# Substitutions in a minibinder against a peptidyl-prolyl cis-trans isomerase

The binder covered a broad surface of its target, a peptidyl-prolyl cis-trans isomerase. Its first helix lay across a patch of aromatic and aliphatic side chains bordered by acidic ones, while its N-terminal loop ran along neighboring strands and loops. All structures and binding outcomes described here were computed, not measured.

Target sequence: MQISKNSAVEFHYTLSEAGEQIESSVNDAPLSYIHGSEGMLPGLEKSLEGKAAGDKFSVTLEPSESYGERVDDLIQRIPLKHLQGDVKVWKPGMTAMVQSNQGRHQVTIVKVGRFNADCDLNHPFAGKTLTFDVEVVSVREATSEEVSHGHVHAEGGCGHSH

Starting binder (81 residues): ERYRLRLRLSEEQLRNFARTINFYLMRVLGSRRRREKAREALEFVEGFYDYYPPRRGEPEFRRFAEILEYAREQLRRILRQ

Predicted complex (target, then binder):
């Protein structure tokens, strides 16, 4: 079965930037999604169209097709006392959490001053050209309920009346 | 006291943010450390509701709201188990 709109798809990926592996799903369960539900990284979903179980491929995506472009105005100076994390000393490259009037945000430390840090609020992968090495694990037709909700359902016990 | 963060996202940036959250949710659901990851992710998602309250029913934000609500429900389910 080839992946098309309303397929329920399981896949593994390994993510790299400029030849350096960043993360991988292979040590966990496969990722599951409904094809065409608008909840997937756009370039990755496009690359899965027409693939079948057992297929392996590599795709390199520009930011607009994955985690998005960087937004320059998202670098803000934040007092060190508002940075939360399991560290005593902040250094460039570390991640921290900030509880703010706009919700809880993960930030990346860009520069550390005496009382403040310049913090990047962009997603860590924003602005990056990324290579996905993908393995399609399974493909099936989604149920009408899965299509309606836009996500794969864990089986709800035997005899569920849907 | 909460820190005043200045964050303004365009319609496109919000849709992209929703997709990245959904991708992150897929990683949490499949993780061998899903309960630990779910606690952290739920704090992130629920904090975001302070900024985008439920009354944001505008068509351009509808899918974003659906993704956030689904994520919150699934993360809460994991933590109750």
């Amino acid at each position: 079965m080839q992946i098309s709109k309303n397929s329920a798809v399981e896949f593994h990926y390994t993510l790299s930037e400029a030849g350096e592996q960043i993360e991988s799903s292979v040590n966990d369960a496969p990722l599951s999604y409904i094809h065409g539900s608008e909840g997937m990284l756009p370039g990755l979903e496009k690359s899965l169209e027409g693939k079948a179980a057992g297929d392996k491929f590599s795709v390199t995506l520009e930011p607009s097709e994955s985690y998005g472009e960087r937004v320059d105005d998202l670098i803000q100076r934040i007092p060190l006392k508002h940075l939360q994390g399991d560290v005593k000393v902040w250094k460039p490259g570390m991640t921290a959490m900030v509880q703010s009037n706009q919700g809880r945000h993960q930030v990346t430390i860009v520069k550390v001053g005496r009382f403040n840090a310049d913090c990047d609020l962009n997603h860590p992968f924003a602005g990056k050209t990324l290579t996905f090495d993908v393995e399609v694990v399974s493909v099936r037709e989604a149920t009408s309920e899965e299509v309606s909700h836009g996500h794969v359902h864990a089986e709800g016990g035997c005899g569920h009346s849907h | 006291e909460r820190y005043r963060l200045r964050l303004r996202l365009s319609e496109e940036q919000l849709r992209n943010f929703a997709r990245t959250i959904n991708f992150y949710l897929m990683r949490v659901l499949g993780s061998r450390r899903r309960r630990e990851k779910a606690r952290e992710a739920l704090e992130f998602v629920e904090g975001f509701y302070d900024y985008y309250p439920p009354r944001r029913g505008e068509p351009e934000f509808r899918r974003f709201a659906e993704i956030l609500e689904y994520a919150r429900e699934q993360l809460r389910r994991i933590l109750r188990q």

Substituted residues belong to the binder, and their contact partners to the target.

## 1. N16R + T20V + N22S + M26Q

In the first helix, Asn16 grazed target Tyr67 and Gly68, Thr20 rested on Tyr67, Asn22 hydrogen-bonded to the Gly39 backbone, and Met26 touched Leu31. In the prediction, N16R + T20V + N22S + M26Q seemed to enhance affinity, and all four were kept.

Arg16 lay against target Pro42, Tyr67 and Gly68 and hydrogen-bonded to the backbone of Pro63, Ser64 and Ser66. Val20, Ser22 and Gln26 kept their predecessors' partners, Gln26 adding Ser32, and binder Arg19 gained a salt bridge to target Glu45. Arginine suits exposed backbone carbonyls, although its contribution was not isolated.

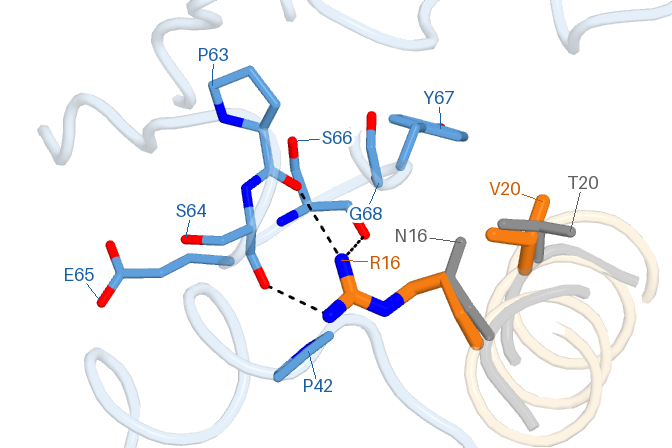
N16R and T20V near target Pro42, Pro63, Ser64, Ser66 and Tyr67, with old side chains in gray, new ones in orange and target residues in blue. Here and below, any dashes link polar atoms that lie close in one sampled model; a bond that most other predictions lack is treated as absent in the text.

## 2. S22L + F23W

Ser22 touched target Gly39, and Phe23 sat among Tyr13, Leu31, Met40, Leu41, Leu44 and Tyr67. Put simply, S22L + F23W was predicted to make the binder stick far less tightly.

Trp23 reached target Phe11 and Phe132 and hydrogen-bonded to Tyr13 but left Tyr67, while Leu22 only brushed Gly39. Backbone hydrogen bonds from the binder's N-terminal loop also disappeared, suggesting that the added bulk disturbed the overall fit.

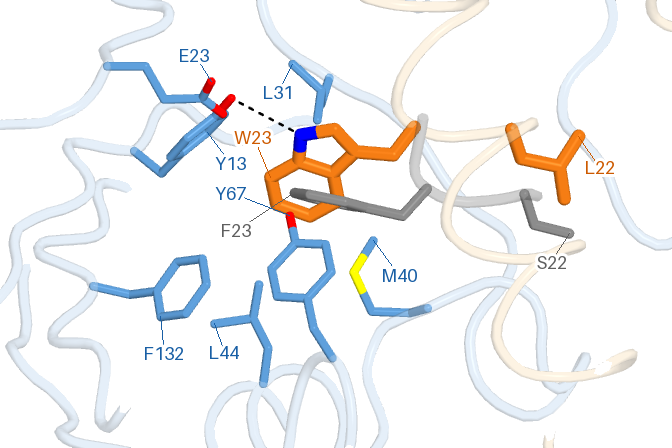
F23W and S22L with target Tyr13, Leu31, Met40, Leu44, Tyr67 and Phe132.

## 3. Q13E + G30Q

Gln13 touched target Val71, and Gly30 made a backbone hydrogen bond with Ala29. The variant's affinity was estimated to be close to that of the best design so far, which was retained.

Glu13 still touched Val71, and Gln30 bonded to the Ser32 backbone instead. One hydrogen bond may simply have compensated for another.

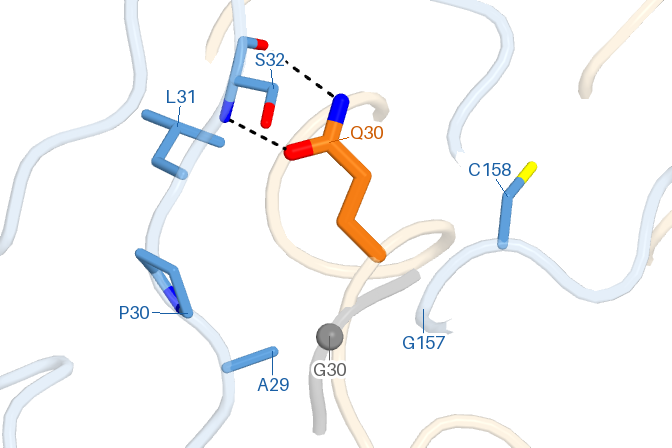
G30Q beside target Ala29, Pro30, Leu31 and Ser32.

## 4. R2H + L7D + R16I + V20A

Arg2 contacted target Ser100 and Asn101, Leu7 touched Leu74, Arg16 held the backbone around Ser64, and Val20 rested on Tyr67. With these four substitutions in place, predicted binding fell.

His2 and Ala20 kept some contact, but Ile16 could not make the arginine's hydrogen bonds, and Asp7 lay near the like-charged target Asp73. Binder Arg19 also lost its salt bridge. Both lost bonds and repulsion probably mattered.

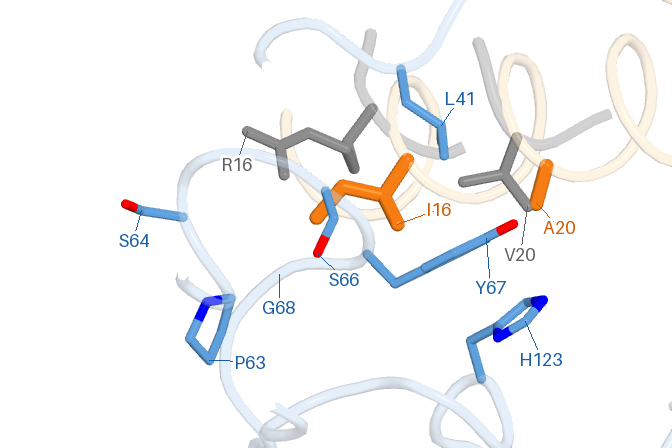
R16I and V20A near target Pro63, Ser64, Ser66, Tyr67 and His123.

## 5. F44Y + Y49F + D50P

Phe44, Tyr49 and Asp50, in the second helix, had no lasting contact with the target. F44Y + Y49F + D50P seemed to enhance computed affinity and was carried forward.

Tyr44 settled against target Gln106 and Pro50 against Gln102, while Phe49 remained out of contact. The helix may have benefited from covering more of this polar surface, but no single substitution could be credited.

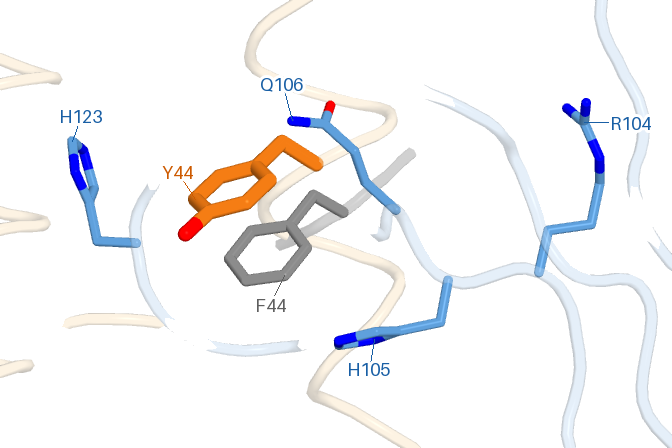
F44Y with target Arg104, His105, Gln106 and His123.

## 6. R4D + P50D

Arg4 skimmed target Asn101, and Pro50 lay against Gln102. R4D + P50D was expected to make the binder stick less tightly.

Asp4 gained a hydrogen bond to Asn101, but Asp50 lost the proline's contact. This was consistent with a useful role for Pro50, although extra negative charge facing an acidic target could also have been responsible.

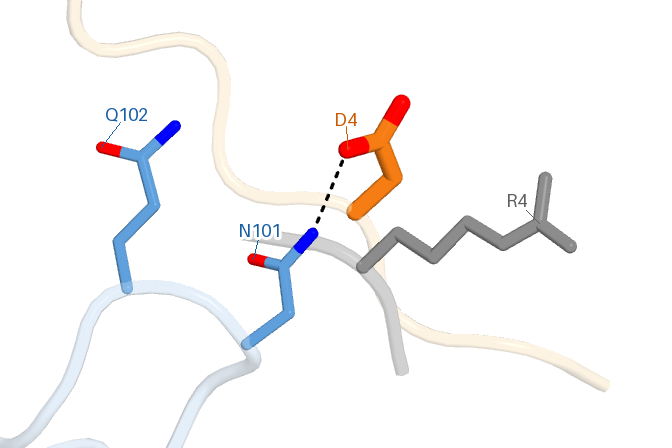
R4D beside target Asn101 and Gln102.

## 7. R19I + F23V

Arg19 lay along target Glu38, Met40 and Pro42, bonding to the Met40 backbone and pairing with Glu45. Phe23 occupied the hydrophobic patch. The variant's affinity was estimated to be lower than that of the best design so far.

Ile19 kept nonpolar contacts but lost both polar bonds, and Val23 reached only Met40 and Leu41. Either loss could have accounted for the decline.

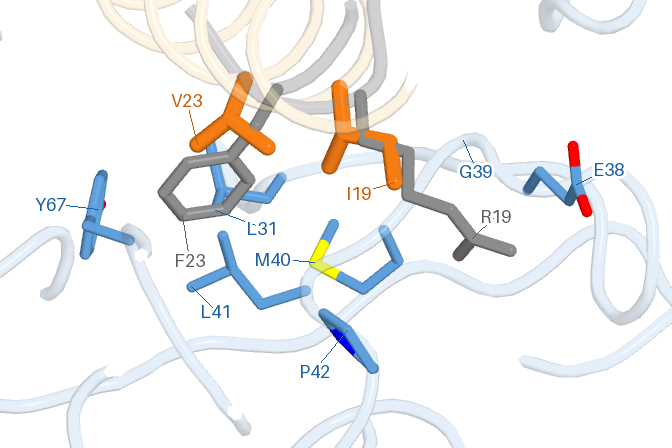
F23V and R19I with target Leu31, Glu38, Met40, Leu41, Pro42 and Tyr67.

## 8. F23V + Y44Q

Phe23 again started in the hydrophobic patch, and Tyr44 against target Gln106. With F23V + Y44Q in place, modelled binding stayed level, and neither was adopted.

Val23 again touched only Met40 and Leu41, while Gln44 added a hydrogen bond to Gln106. Unless that bond masked a loss, a smaller residue was tolerated at position 23, pointing to R19I as the likelier liability in variant 7.

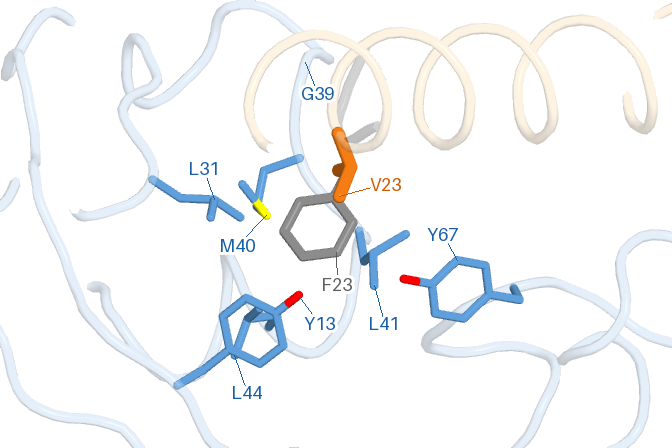
F23V with target Tyr13, Leu31, Met40, Leu41, Leu44 and Tyr67.

## 9. R16D + R32F + Y44W

Arg16 bonded to the target backbone around Ser64, Arg32 contacted Asp28, and Tyr44 touched Gln106. R16D + R32F + Y44W seemed to diminish predicted affinity.

Phe32 and Trp44 added contacts with Ala29 and His123, respectively, but Asp16 only grazed Gly68. A short carboxylate cannot donate hydrogen bonds to carbonyls. As in variant 4, binder Arg19 also lost its salt bridge, suggesting that Arg16 helped position it.

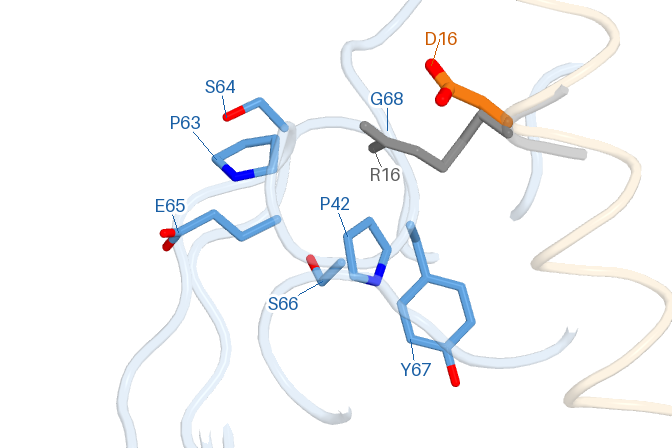
R16D near target Pro42, Pro63, Ser64, Ser66, Tyr67 and Gly68.

## 10. E1Q + K37E

Glu1 had no stable partner, whereas Lys37 formed a salt bridge with target Asp28. Put simply, E1Q + K37E was predicted to make the binder stick more tightly, and both were retained.

Neither new residue held a steady contact. Binder Gln26 regained target Leu31 and Ser32, and binder Gly30 bonded to target Ala29, but the contacts did not clearly explain the gain.

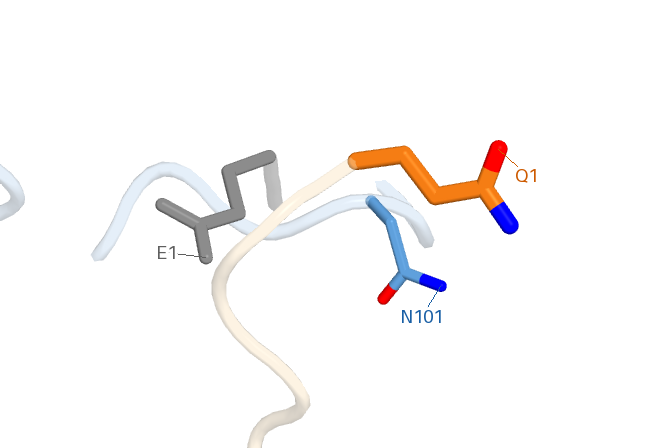
E1Q near target Asn101, with the old binder laid onto the new pose.

## 11. F17L + E43S

Phe17 lightly touched target Leu74, Leu121 and His123, and Glu43 paired with Arg104. The variant's affinity was estimated to be close to that of the best design so far, which stood.

Leu17 lost contact, and Ser43 only brushed Met97 and Arg104. The salt bridge apparently contributed little, as is common for exposed ion pairs.

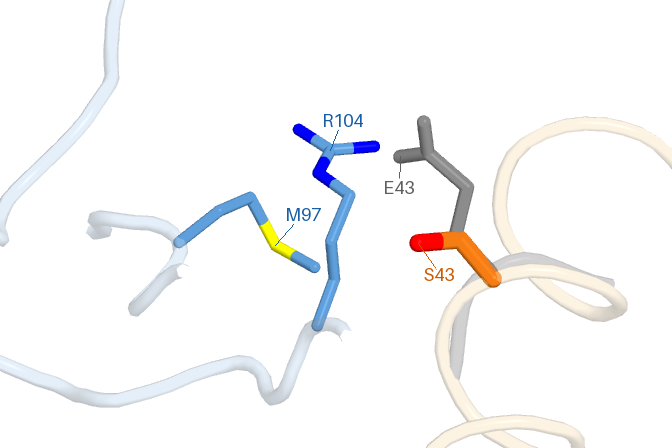
E43S beside target Met97 and Arg104.

## 12. L5R + L7R + S22A

Leu5 rested on target His105 and Leu121, Leu7 on Leu121, and Ser22 on Gly39. With L5R + L7R + S22A in place, computed binding fell.

Ala22 kept its contact and Arg7 paired with Asp73, but both arginines left Leu121, and the loop lost backbone bonds to Gln76, Arg77 and Asn101. Since variant 4 also fared worse, position 7 may favor a hydrophobic residue over either charge.

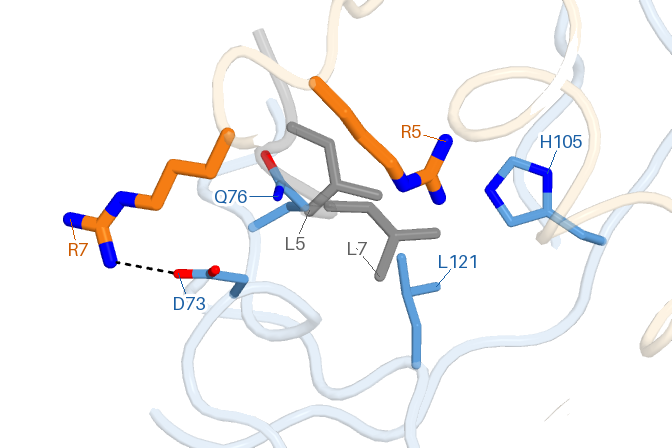
L7R and L5R with target Asp73, Gln76, His105 and Leu121, the old binder laid onto the new pose.

## 13. Q13E + R19I

Gln13 made marginal contact with target Val71 and Leu74, and Arg19 bonded to Met40 and Glu45. Q13E + R19I seemed to diminish modelled affinity.

Glu13 touched Val71, and Ile19 made only nonpolar contact with Met40 and Leu41. Because Q13E had been tolerated in variant 3, the loss of Arg19's polar bonds was the more probable cause.

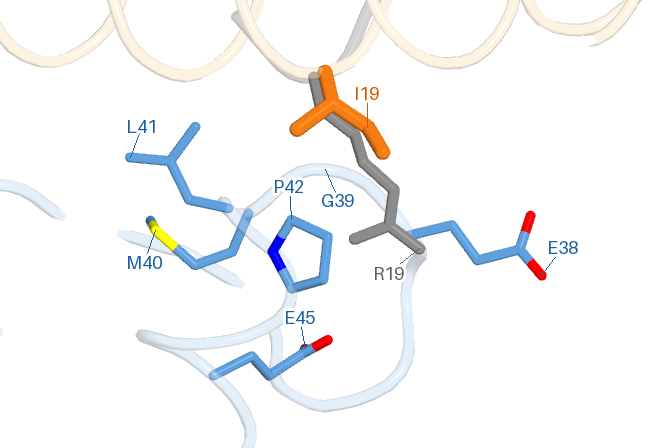
R19I with target Glu38, Met40, Leu41, Pro42 and Glu45.

## 14. Y3F + Q26R + R27I

Tyr3 lay among target Ile78, Pro79, His82 and Val98 and bonded to the Arg77 and Asn101 backbones. Gln26 touched Leu31 and Ser32. Arg27 contacted Tyr13, Leu31 and Ser24 and paired with Asp28. Y3F + Q26R + R27I was expected to make the binder stick less tightly.

The pose shifted. Phe3 kept the packing but not the hydrogen bonds, Arg26 turned to Tyr33, Gly39 and Gly150, and Ile27 touched only Leu31. Losing Arg27's polar anchoring was one plausible cause.

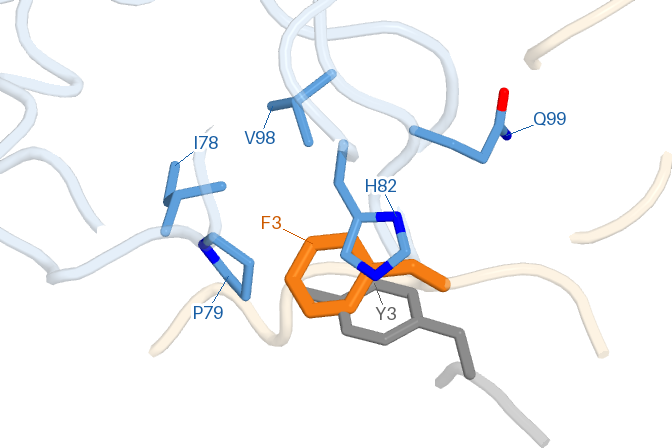
Y3F with target Ile78, Pro79, His82 and Val98, the old binder laid onto the new pose.

## 15. R6Y + R63P

Arg6 lay against target Gln76 and bonded to it through its own backbone, while Arg63 bonded to the Ser37 backbone. The variant's affinity was estimated to be lower than that of the best design so far.

Tyr6 kept only the backbone bond, and Pro63 made no lasting contact. Proline may also have strained the third helix.

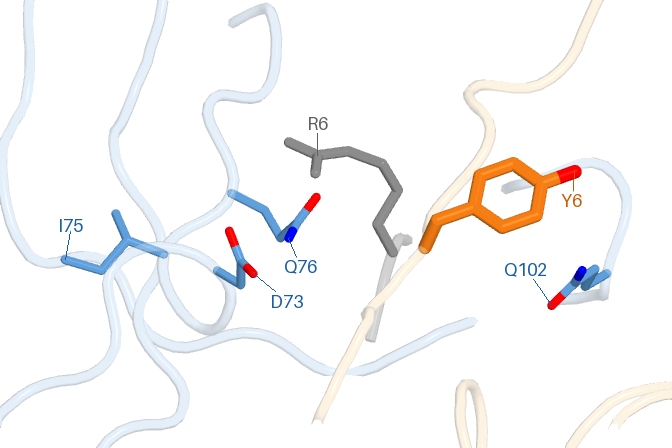
R6Y near target Asp73, Ile75, Gln76 and Gln102.

## 16. F48Q + Y70W

Phe48 rested on target His105, and Tyr70 on His151. With F48Q + Y70W in place, predicted binding fell.

Trp70 stayed on His151, whereas Gln48 lost contact. Removal of the aromatic ring from His105 offered the simpler explanation, though it was not tested alone.

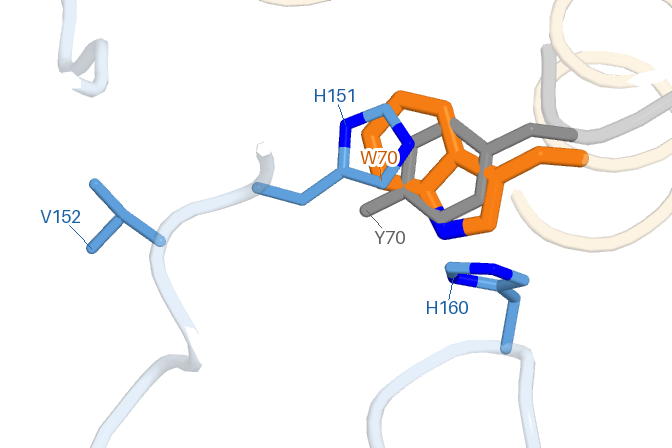
Y70W with target His151, Val152 and His160.

## 17. Y3L + R4N

Tyr3 occupied its site around target Ile78 and Pro79, and Arg4 skimmed Asn101. Y3L + R4N seemed to leave computed affinity intact and was not adopted.

Leu3 touched His82 and Ser100 and kept the Asn101 backbone bond. Asn4 hydrogen-bonded to Asn101 and Gln102, and binder Leu5 reached target Ile78. These gains may have offset the loss of the tyrosine's ring and hydroxyl.

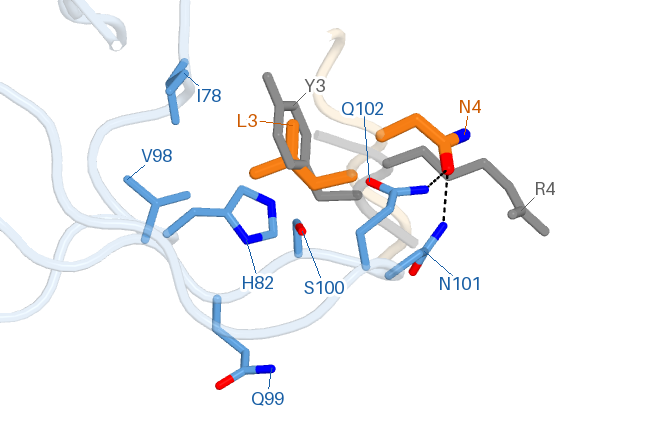
Y3L and R4N with target Ile78, His82, Ser100, Asn101 and Gln102.

## 18. R4L + R19N + G30Y + F48N

Arg4 skimmed target Asn101, Arg19 paired with Glu45, Gly30 bonded to Ala29, and Phe48 rested on His105. Put simply, the four substitutions were predicted to make the binder stick far less tightly.

Leu4 touched Asn101 and Tyr30 reached Ser32 and Val152. Asn19 bonded to the Glu38 and Met40 backbones but lost Glu45, and Asn48 traded His105 for the Arg104 backbone. The new hydrogen bonds apparently could not replace the salt bridge and aromatic packing.

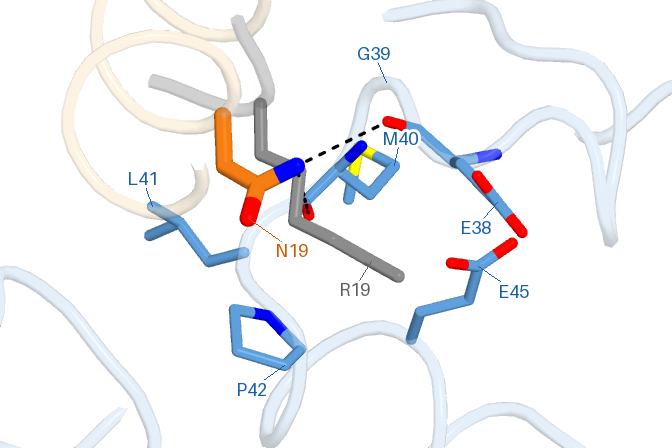
R19N with target Glu38, Met40, Pro42 and Glu45.

## The best design and the target's preferences

Variant 10, which included the substitutions of variants 1 and 5, was the best overall. It was predicted to bind far better than the starting design, with a confidently modelled interface.

Final binder: QRYRLRLRLSEEQLRRFARVISFYLQRVLGSRRRREEAREALEYVEGFFPYYPPRRGEPEFRRFAEILEYAREQLRRILRQ

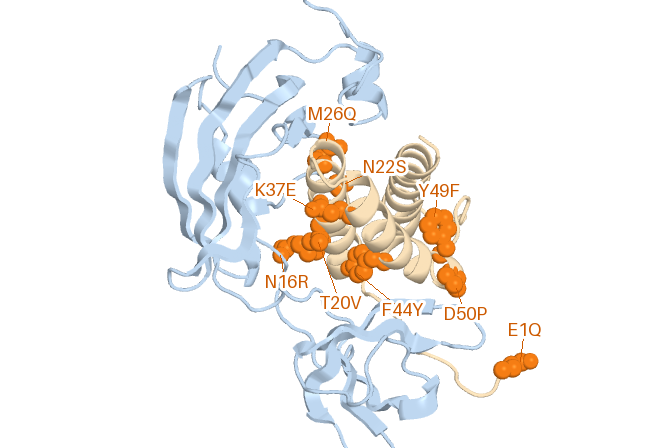
The final complex, with the target in pale blue, the binder in pale orange and side chains that differ from the start as orange spheres.

The predictions favored long, positively charged side chains on the binder's first helix: Arg16 for the target backbone around Ser64, Arg19 for Glu45 and, less certainly, Arg27 for Asp28. At position 23, phenylalanine or valine suited the hydrophobic patch, next to a small residue at 22. They also favored leucines at 5 and 7 against target Leu121, Phe48 against His105 and Pro50 against Gln102. Binder positions 3, 13, 17, 43 and 44 appeared more permissive.

Although substitutions were always tested in groups, the predictions argued against replacing those arginines, adding bulk at 22 and 23 together, placing charges at 5 and 7, putting a polar residue at 48, or introducing proline at 63.